# Design review: a nanobody against a TfoX N-terminal domain-containing protein

The target is a TfoX N-terminal domain-containing protein from the Terrabacteria group.

Target sequence: MDKMKFNQSHKDVLDRLLLQDARVRPGAMFGYPAYYVGRKLAMCLYEGGIGLKVPEAVAMQLLYADPNAVPFQPLGKRRMREWVQINLQNSDEYGRYVSVFEQPSSTWTACRGADAR

Starting nanobody, numbered sequentially along the chain: QVQLQESGGGLVQAGGSLRLSCAASGNISSSDPMGWYRQAPGKERELVAGILSERYIYYADSVKGRFTISRDNAKNTVYLQMNSLKPEDTAVYYCAVKKIDYSSGGRVKFYWGQGTQVTVSS

Co-folded model of the target and the binder:
Amino acid sequence: MDKMKFNQSHKDVLDRLLLQDARVRPGAMFGYPAYYVGRKLAMCLYEGGIGLKVPEAVAMQLLYADPNAVPFQPLGKRRMREWVQINLQNSDEYGRYVSVFEQPSSTWTACRGADAR
Amino acid sequence: QVQLQESGGGLVQAGGSLRLSCAASGNISSSDPMGWYRQAPGKERELVAGILSERYIYYADSVKGRFTISRDNAKNTVYLQMNSLKPEDTAVYYCAVKKIDYSSGGRVKFYWGQGTQVTVSS
């Protein structure tokens, strides 16, 4: 078995960290567990890590600066502009990325012009 | 095994230009992100520019409009064209590539070059 679909122990940690916030709702993205802020998808479980939906500028910065970041390519799609994948080996490190839910989205709003297409 | 070799550093006057090259050998794919980073004395290493493809390029705010990153996948080489250089650009410049190790459950591995010194005199 070459890849897992998602890591259940990571999901258990994220459920405990995220679902205490009334704004965060659990859901799914193409069959992967996911988390929504309001009606907008913010994060999913994917393989040995997570996918983060963030403004394009943030995604690119994370892709090249964060040692755990790689391109997010679910279902064979390439170059997801507002996404980055974070592959963590240690679930204790998820707290580092929870702030993506606590940002007011001002940066997201500034970058959403590309999504109008 | 991946090996990276930077070249093109040196001493240049403010306002001048340099072109850095990073030749990669080993198992490198066009899907492996590459970038340029720099470290000045007494400072942390910082991202300068990153590239996956021509449509997926990032520049730090401090270098936007002055530096251009490019990639030649046929030669496994990434370049950094540095124009309008300032004394603040003085640093050791490092090339790096990221690879996913699927045999280790998707662990990300960063490979670094040895660095090349860029010194911008006033």
């Amino acid at each position: 078995m070459d890849k897992m679909k998602f890591n259940q122990s990571h999901k258990d940690v994220l459920d405990r960290l995220l679902l205490q916030d009334a704004r965060v709702r659990p859901g799914a993205m193409f069959g992967y567990p996911a988390y929504y802020v309001g009606r907008k998808l913010a994060m999913c479980l994917y393989e040995g890590g997570i996918g983060l939906k963030v403004p394009e500028a943030v995604a690119m910065q994370l892709l090249y600066a964060d040692p755990n970041a790689v391109p997010f390519q679910p279902l064979g799609k390439r170059r997801m502009r507002e996404w980055v994948q974070i592959n963590l080996q240690n679930s204790d490190e998820y707290g580092r990325y929870v702030s993506v839910f606590e940002q007011p989205s001002s940066t997201w709003t500034a970058c959403r012009g590309a999504d109008a297409r | 095994q991946v090996q990276l070799q930077e070249s093109g550093g040196g001493l240049v006057q403010a306002g001048g230009s340099l072109r850095l090259s990073c030749a990669a050998s080993g198992n490198i794919s066009s899907s492996d992100p590459m970038g340029w980073y720099r470290q000045a004395p007494g400072k942390e290493r910082e991202l300068v520019a990153g590239i996956l493809s021509e449509r997926y390029i990032y520049y730090a705010d401090s270098v936007k409009g002055r530096f251009t990153i490019s990639r030649d996948n046929a030669k496994n080489t990434v370049y950094l064209q540095m124009n309008s250089l300032k004394p603040e650009d003085t640093a050791v410049y490092y090339c790096a590539v990221k690879k996913i190790d699927y045999s280790s459950g998707g662990r990300v591995k960063f490979y670094w070059g040895q660095g090349t010194q860029v010194t911008v005199s006033s």

Every structure and every effect on binding described here is computed rather than measured.

## Round 1: I51L/I100T/V108I

In the starting binder, CDR2 residue I51 grazes target Y64. In CDR3, I100 rests on target V70, and V108 on target P67, N68 and V70. The predicted verdict on I51L/I100T/V108I is strongly destabilizing for binding. The variant has no reliable pose, so no single substitution can be blamed, and the starting sequence remains the working design.

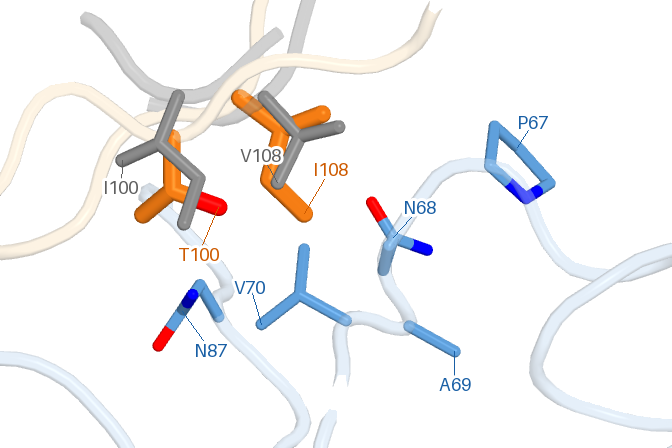
V108I and I100T near target P67, N68 and V70, with old side chains in gray, new ones in orange and target residues in blue. Here and below, any dashes link polar atoms that lie close in one sampled model; the text follows the consensus of the predictions, so the two can differ.

## Round 2: V108F

V108F alone changes the valine lying against target P67, N68 and V70. When it enters the working design, predicted binding declines sharply. No dependable pose emerges, and the valine stays. A phenyl ring may be too bulky to fit against this target loop.

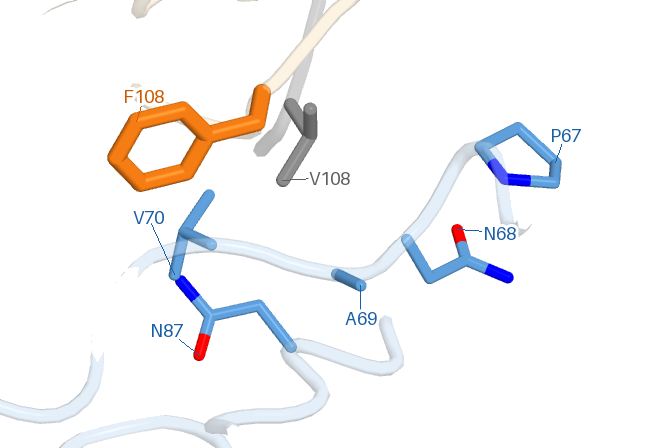
V108F laid onto the earlier pose, beside target P67, N68 and V70.

## Round 3: G50Y/L52E/Y58F

These CDR2 positions surround target Y64. Binder G50 brushes it, L52 hydrogen-bonds to it through the backbone while touching target P71, and Y58 covers target M60, Q61 and Y64. The mutant is classified as strongly affinity-reducing in the prediction and is dropped. It cannot be placed with confidence, though added bulk at 50 or a charge at 52 could plausibly disturb this largely nonpolar patch.

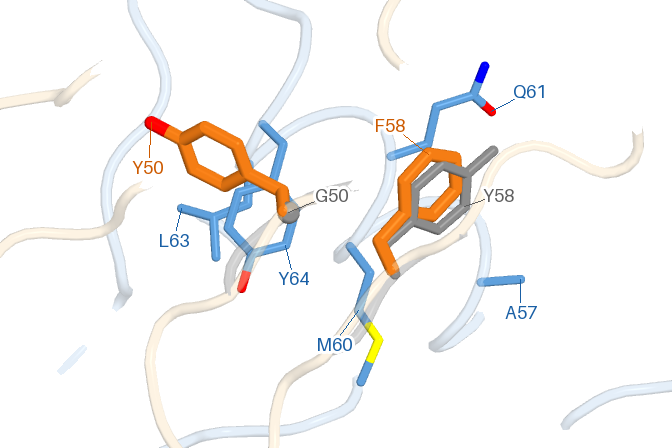
Y58F and G50Y laid onto the earlier pose, near target M60, Q61 and Y64.

## Round 4: S53D/K109R

Neither S53 in the binder's CDR2 nor K109 in its CDR3 holds a steady contact with the target. The computed verdict on S53D/K109R is stabilizing for binding, and both substitutions join the working design.

D53 forms a salt bridge with target R79, and binder L52 now leans on the same arginine. R109 still has no steady partner. The new charge pair is therefore the likelier source of the gain, although the substitutions are not tested separately.

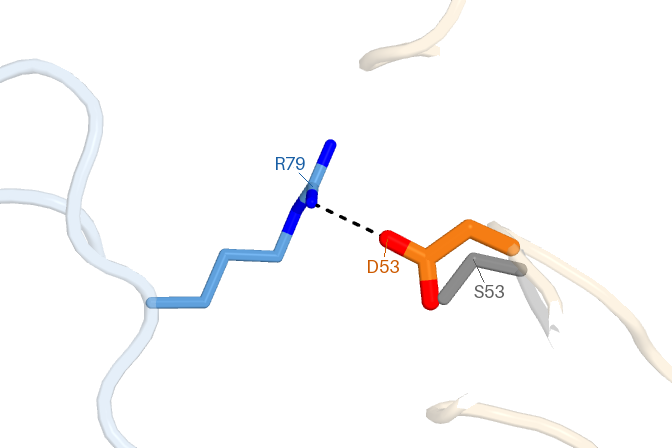
S53D beside target R79.

## Round 5: G50I/S103M/R107L

Binder G50 and S103 only graze target Y64 and M1, respectively, while R107 lies against target Q89. When G50I/S103M/R107L is introduced, predicted binding falls steeply, and the variant is set aside.

I50 presses on target Y64, L107 keeps the Q89 contact, and M103 has no steady partner. Binder S31 and Y56 gain hydrogen bonds to target Q73 and E56. However, framework Y37 loses its bond to the target Y64 backbone, L52 leaves target P71, and the D53 salt bridge breaks. A side chain at 50 may displace its neighbors.

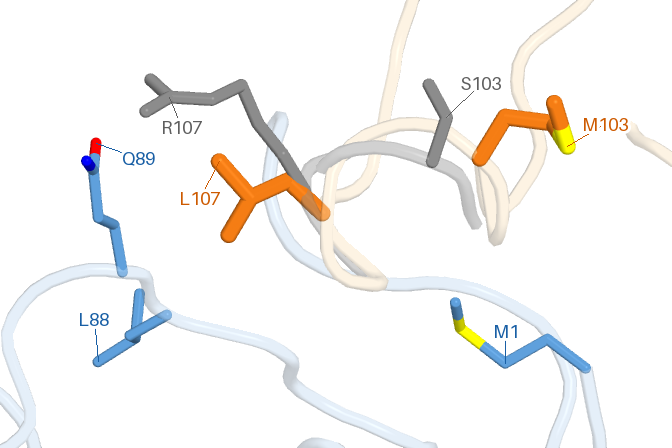
R107L and S103M with target M1, L88 and Q89.

## Round 6: I51D/I57L

Binder I51 and I57 make only marginal contact with target Y64 and M60, respectively. The mutant's predicted class is strongly affinity-reducing, and it is not kept. There is no trustworthy pose to explain this. One possibility is that I51 supports the nanobody's fold, a role that suits a charged aspartate poorly.

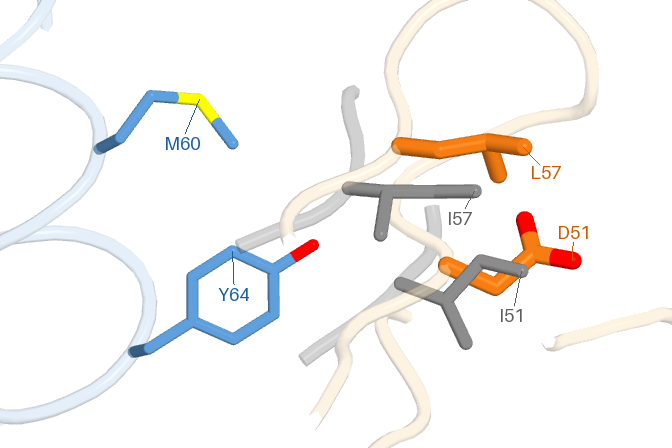
I51D and I57L with target M60 and Y64.

## Round 7: G50L/Y58E/S104G

Binder G50 skims target Y64, Y58 covers target M60, Q61 and Y64, and S104 just reaches target Q89. The modelled verdict is destabilizing for binding, so the working design stands.

L50 and E58 both touch target Y64, but E58 gives up M60 and Q61, and G104 has no steady contact. Binder S31 gains a hydrogen bond to target Q73, while P33 leaves target L63 and Y64. Binder Y37 loses its hydrogen bond, as in round 5, which again suggests crowding from position 50.

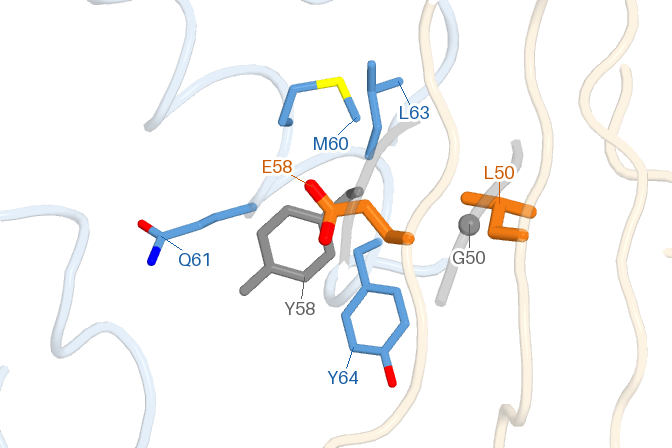
Y58E and G50L with target M60, Q61, L63 and Y64.

## Round 8: P33A/G50E/G106H

Binder P33, in CDR1, sits against target L63, Y64 and P71. G50 grazes target Y64, and the G106 backbone hydrogen-bonds to target N87. When all three are replaced, predicted binding declines sharply. The variant has no reliable pose and is dropped. Every replacement of G50 so far accompanies a loss, though always alongside other changes.

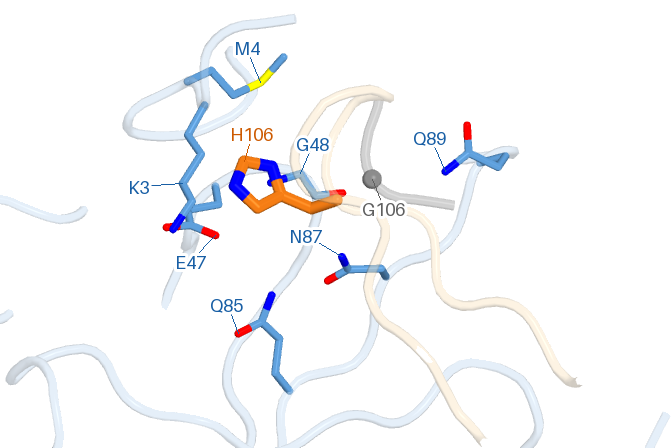
G106H laid onto the earlier pose, near target E47, Q85 and N87.

## Round 9: G105R/G106D

Binder G105 lightly touches target G48 and Q89, and G106 holds the backbone bond to target N87. The mutant is classified as roughly affinity-neutral in the prediction and is not carried forward.

R105 hydrogen-bonds to target Q85 and the P71 backbone, and takes over the N87 bond as D106 slips to a marginal contact. Binder P33 and L52 lose target P71, and Y102 loses target K3. The gains and losses may cancel.

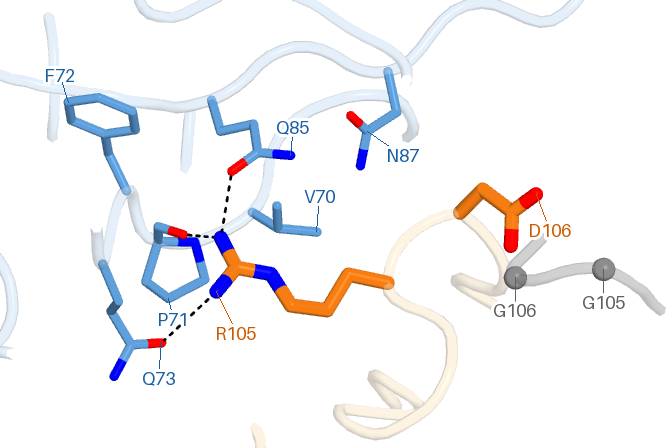
G105R and G106D near target P71, Q85 and N87, with the old binder laid onto the new pose.

## Round 10: Y58V/G106D/F110G

Binder Y58 lies on target M60, Q61 and Y64, G106 bonds to target N87, and F110 rests on target P67. The predicted verdict is strongly destabilizing for binding, and the variant is discarded. No credible pose results. Removing two aromatic rings may cost too much nonpolar contact, but the individual effects cannot be separated.

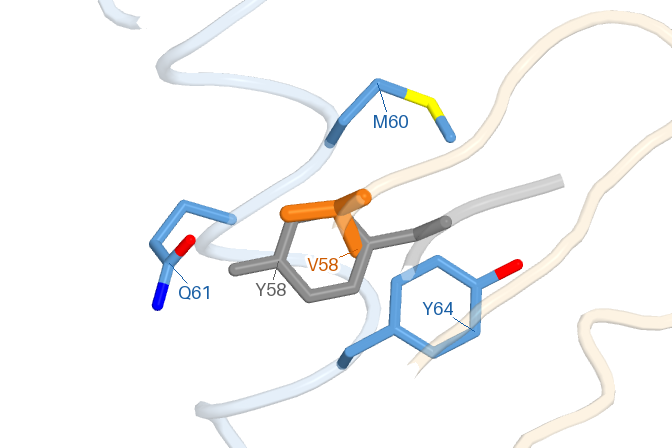
Y58V with target M60, Q61 and Y64.

## Round 11: P33I

P33I replaces the proline beside target L63, Y64 and P71. When it is introduced into the working design, modelled binding drops steeply, so the proline stays.

I33 keeps target L63 and Y64, but both it and binder L52 lose target P71. CDR3 contacts also shift, with gains at target P67, P71 and N87 and losses at K3 and Q89. Proline's compact, rigid ring probably helps set how the binder sits.

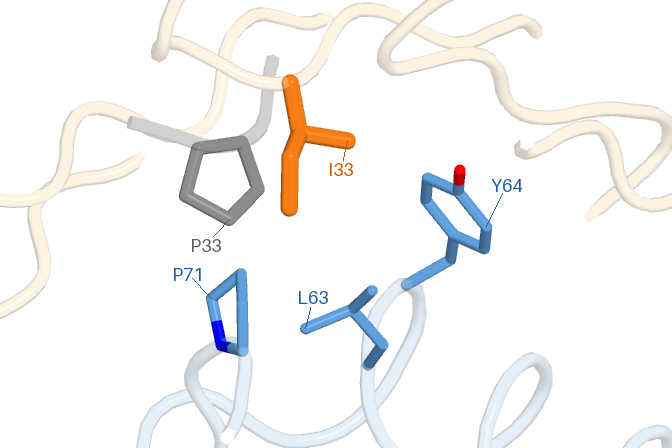
P33I with target L63, Y64 and P71.

## Round 12: D101Y/G106R/V108A

Binder D101 has no steady contact, G106 bonds to target N87 through its backbone, and V108 lies against target N68 and V70. The mutant's computed class is affinity-enhancing, and all three substitutions enter the working design.

R106 keeps the N87 bond and adds hydrogen bonds to target Q85 and the P71 backbone. A108 only skims the target, and Y101 has no steady partner. Binder Y58 gains a hydrogen bond to target Q61 and F110 reaches target A65, while the P71 and K3 contacts lost in round 9 go again. Arginine's reach and hydrogen-bond donors seem to suit this polar site. Yet R105 makes similar bonds without a net gain, so the accompanying substitutions may matter too.

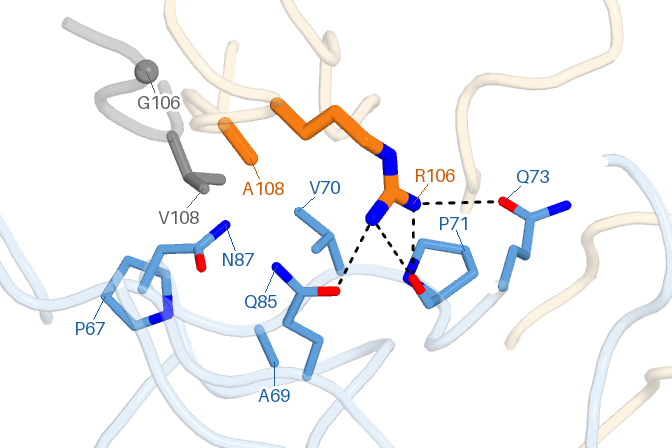
G106R and V108A near target V70, P71, Q85 and N87, with the old binder laid onto the new pose.

## Round 13: K99R

Binder K99, in CDR3, has no lasting contact with the target. The predicted verdict on K99R is about neutral for binding, and the lysine stays. R99 finds no partner either, as might be expected of a charge-preserving swap outside the contact surface.

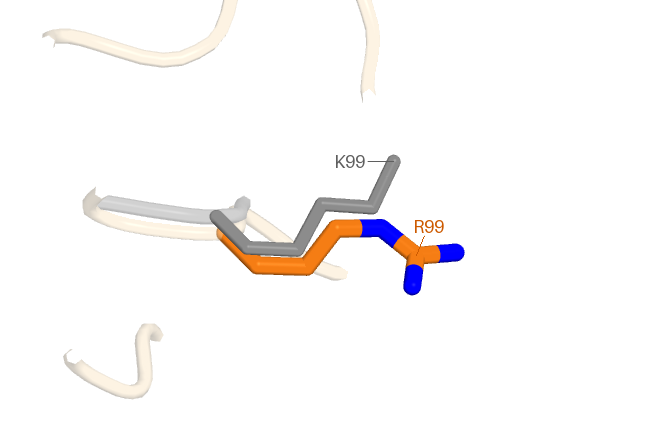
K99R, with no target residue near enough to draw.

## Round 14: D53E/Y58V/G105P

Binder D53 pairs with target R79, Y58 covers target M60, Q61 and Y64 with a hydrogen bond to Q61, and G105 grazes target N87. When D53E/Y58V/G105P is introduced, predicted binding holds about steady, and the working design is unchanged.

E53 loses the salt bridge, V58 retains target M60 and Y64, and P105 brushes target E47 and G48. Binder R55, Y56 and I100 also shed contacts. New packing of L52 on target M60 and Y64, with a backbone bond from I51 to Y64, may compensate. Neither the salt bridge nor the ring at 58 appears indispensable.

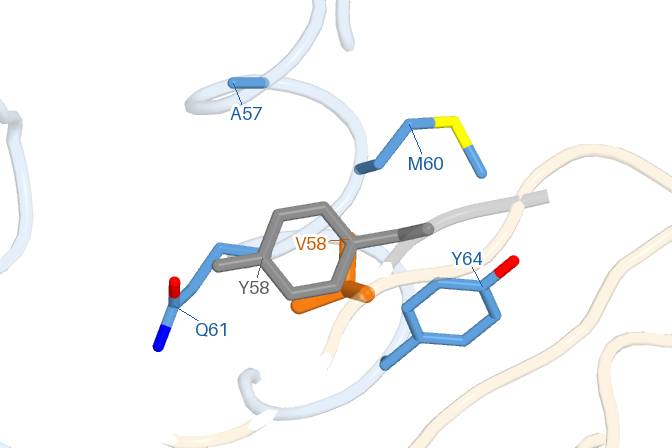
Y58V with target A57, M60, Q61 and Y64.

## Round 15: Y56M

Binder Y56 lies against target M60, L63 and R81, and its backbone hydrogen-bonds to target Y64. The Y56M mutant is predicted to be affinity-enhancing and becomes the working design.

M56 keeps the backbone bond and touches target M60, R79 and R81. Binder S31 gains a hydrogen bond to target R79, and L52 regains target P71. Flexible methionine probably fits among the target's methionine and arginine side chains better than a rigid ring. The gain comes even though binder R55 trades its backbone bond to target R81 for a close approach of their positive charges.

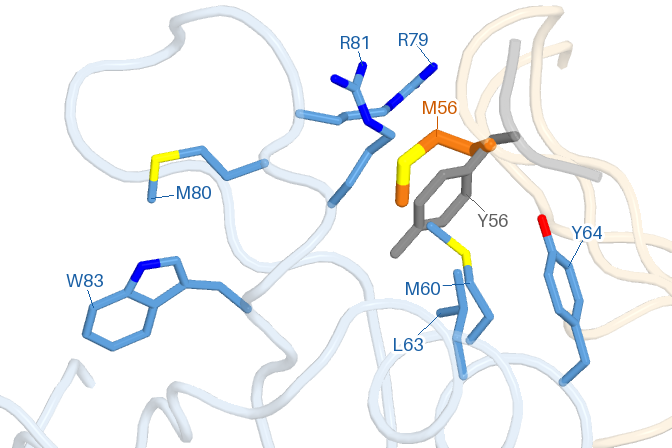
Y56M with target M60, L63, Y64, R79 and R81.

## Round 16: S30T/D53S/R106H

Binder S30 grazes target R79, and D53 pairs with it. R106 bonds to target P71, Q85 and N87, and by now also forms a salt bridge with target E47. The computed verdict is destabilizing for binding, and the variant is not kept.

T30 and S53 have no steady contacts, H106 retains only the backbone bond to N87, and binder Y58 loses its hydrogen bond to target Q61. The lost salt bridges and hydrogen bonds are the likely cause, in unknown proportions.

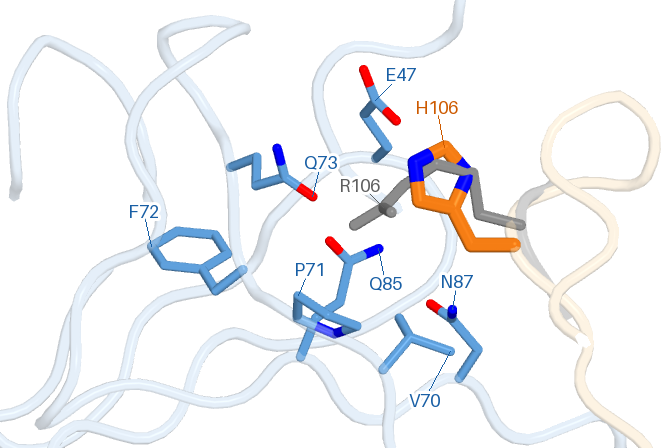
R106H with target E47, P71, Q85 and N87.

## Round 17: L52W

Binder L52 touches target P71 and R79 and bonds to target Y64 through its backbone. When L52W enters the working design, predicted binding declines, so the leucine stays.

W52 keeps those contacts and spreads over target L63, Y64 and Q73, while binder S31 loses its bond to target R79. Broader contact does not help here, perhaps because the large indole disturbs the arrangement around that arginine.

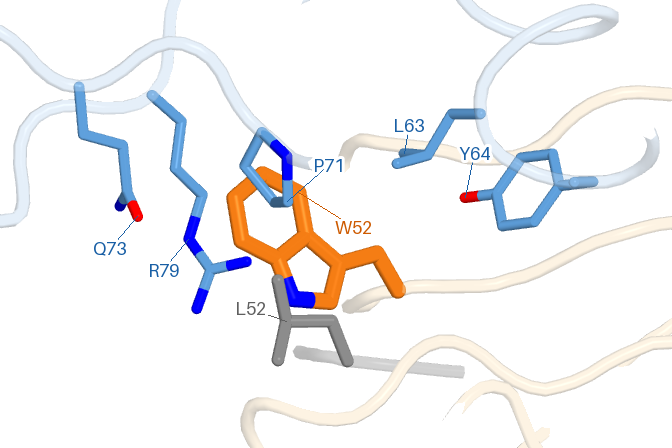
L52W with target L63, Y64, P71, Q73 and R79.

## Round 18: Y58R

Binder Y58 lies along the target helix at M60, Q61 and Y64 and hydrogen-bonds to Q61. The predicted class of Y58R is roughly affinity-neutral, and the tyrosine is retained. R58 still touches target M60 and Y64 and bonds to Q61, so its long stem and polar tip apparently do much the same job.

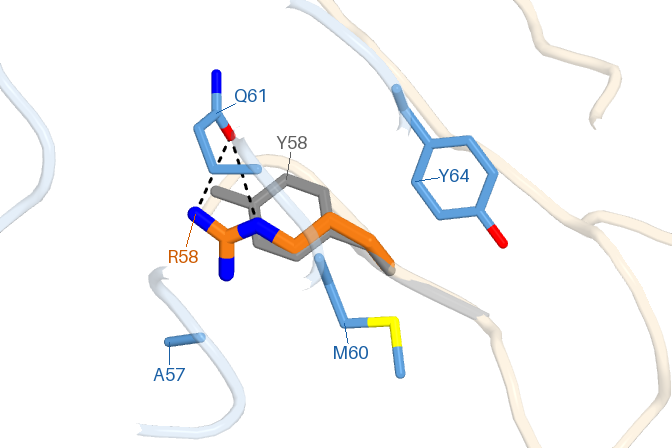
Y58R with target A57, M60, Q61 and Y64.

## Round 19: L52I/Y58W

Binder L52 engages target Y64, P71 and R79, while Y58 engages target M60, Q61 and Y64. The predicted verdict on L52I/Y58W is strongly destabilizing for binding, and neither substitution is kept.

I52 only skims target L63 and Y64, and W58 holds only target M60. Binder M56 loses its backbone bond to target Y64, which gains contacts with binder M34 and F110. Branching near the backbone at 52, extra bulk at 58, or both may shift the binder around that tyrosine.

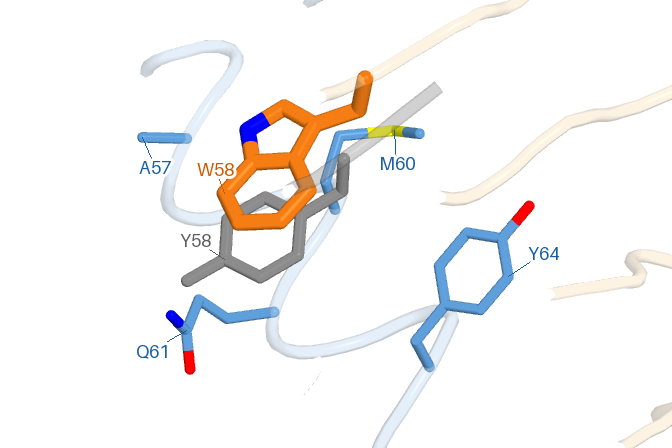
Y58W with target A57, M60, Q61 and Y64.

## The final design

The best design is the round 15 variant, which carries S53D/Y56M/D101Y/G106R/V108A/K109R. It is predicted to bind far better than the starting nanobody, and its interface is modelled with confidence.

Final sequence: QVQLQESGGGLVQAGGSLRLSCAASGNISSSDPMGWYRQAPGKERELVAGILDERMIYYADSVKGRFTISRDNAKNTVYLQMNSLKPEDTAVYYCAVKKIYYSSGRRARFYWGQGTQVTVSS

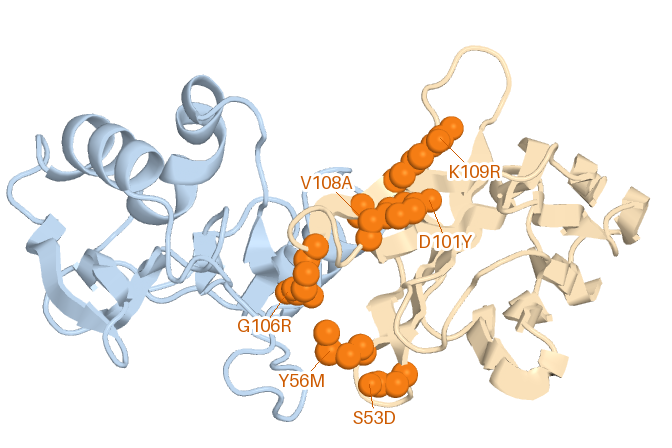
The final complex, with the target in pale blue, the binder in pale orange and side chains that differ from the start as orange spheres.

## What this target wants from a binder

The predictions favor a close fit around target Y64. Binder P33, L47 and Y58 pack against it, while Y37 and the backbones of L52 and M56 supply hydrogen bonds. Nearby, binder K98 bonds to the target backbone at L63, D66 and A69, and nonpolar I100 and F110 cover target A65, P67, V70 and P71.

Single substitutions favor proline over isoleucine at binder position 33, leucine over tryptophan at 52, and methionine over tyrosine at 56. Position 58 accepts tyrosine or arginine, each combining packing with a hydrogen bond. Combined substitutions, which are weaker evidence, favor aspartate at 53 facing target R79, arginine at 106 reaching target E47, P71 and Q85, and a small side chain at 108.

The predictions argue against large aromatic rings at binder positions 52 and 108 and, less directly, against any side chain at 50 or a charge at 51. Above all, they disfavor adding contacts at the expense of the hydrogen bonds around target Y64.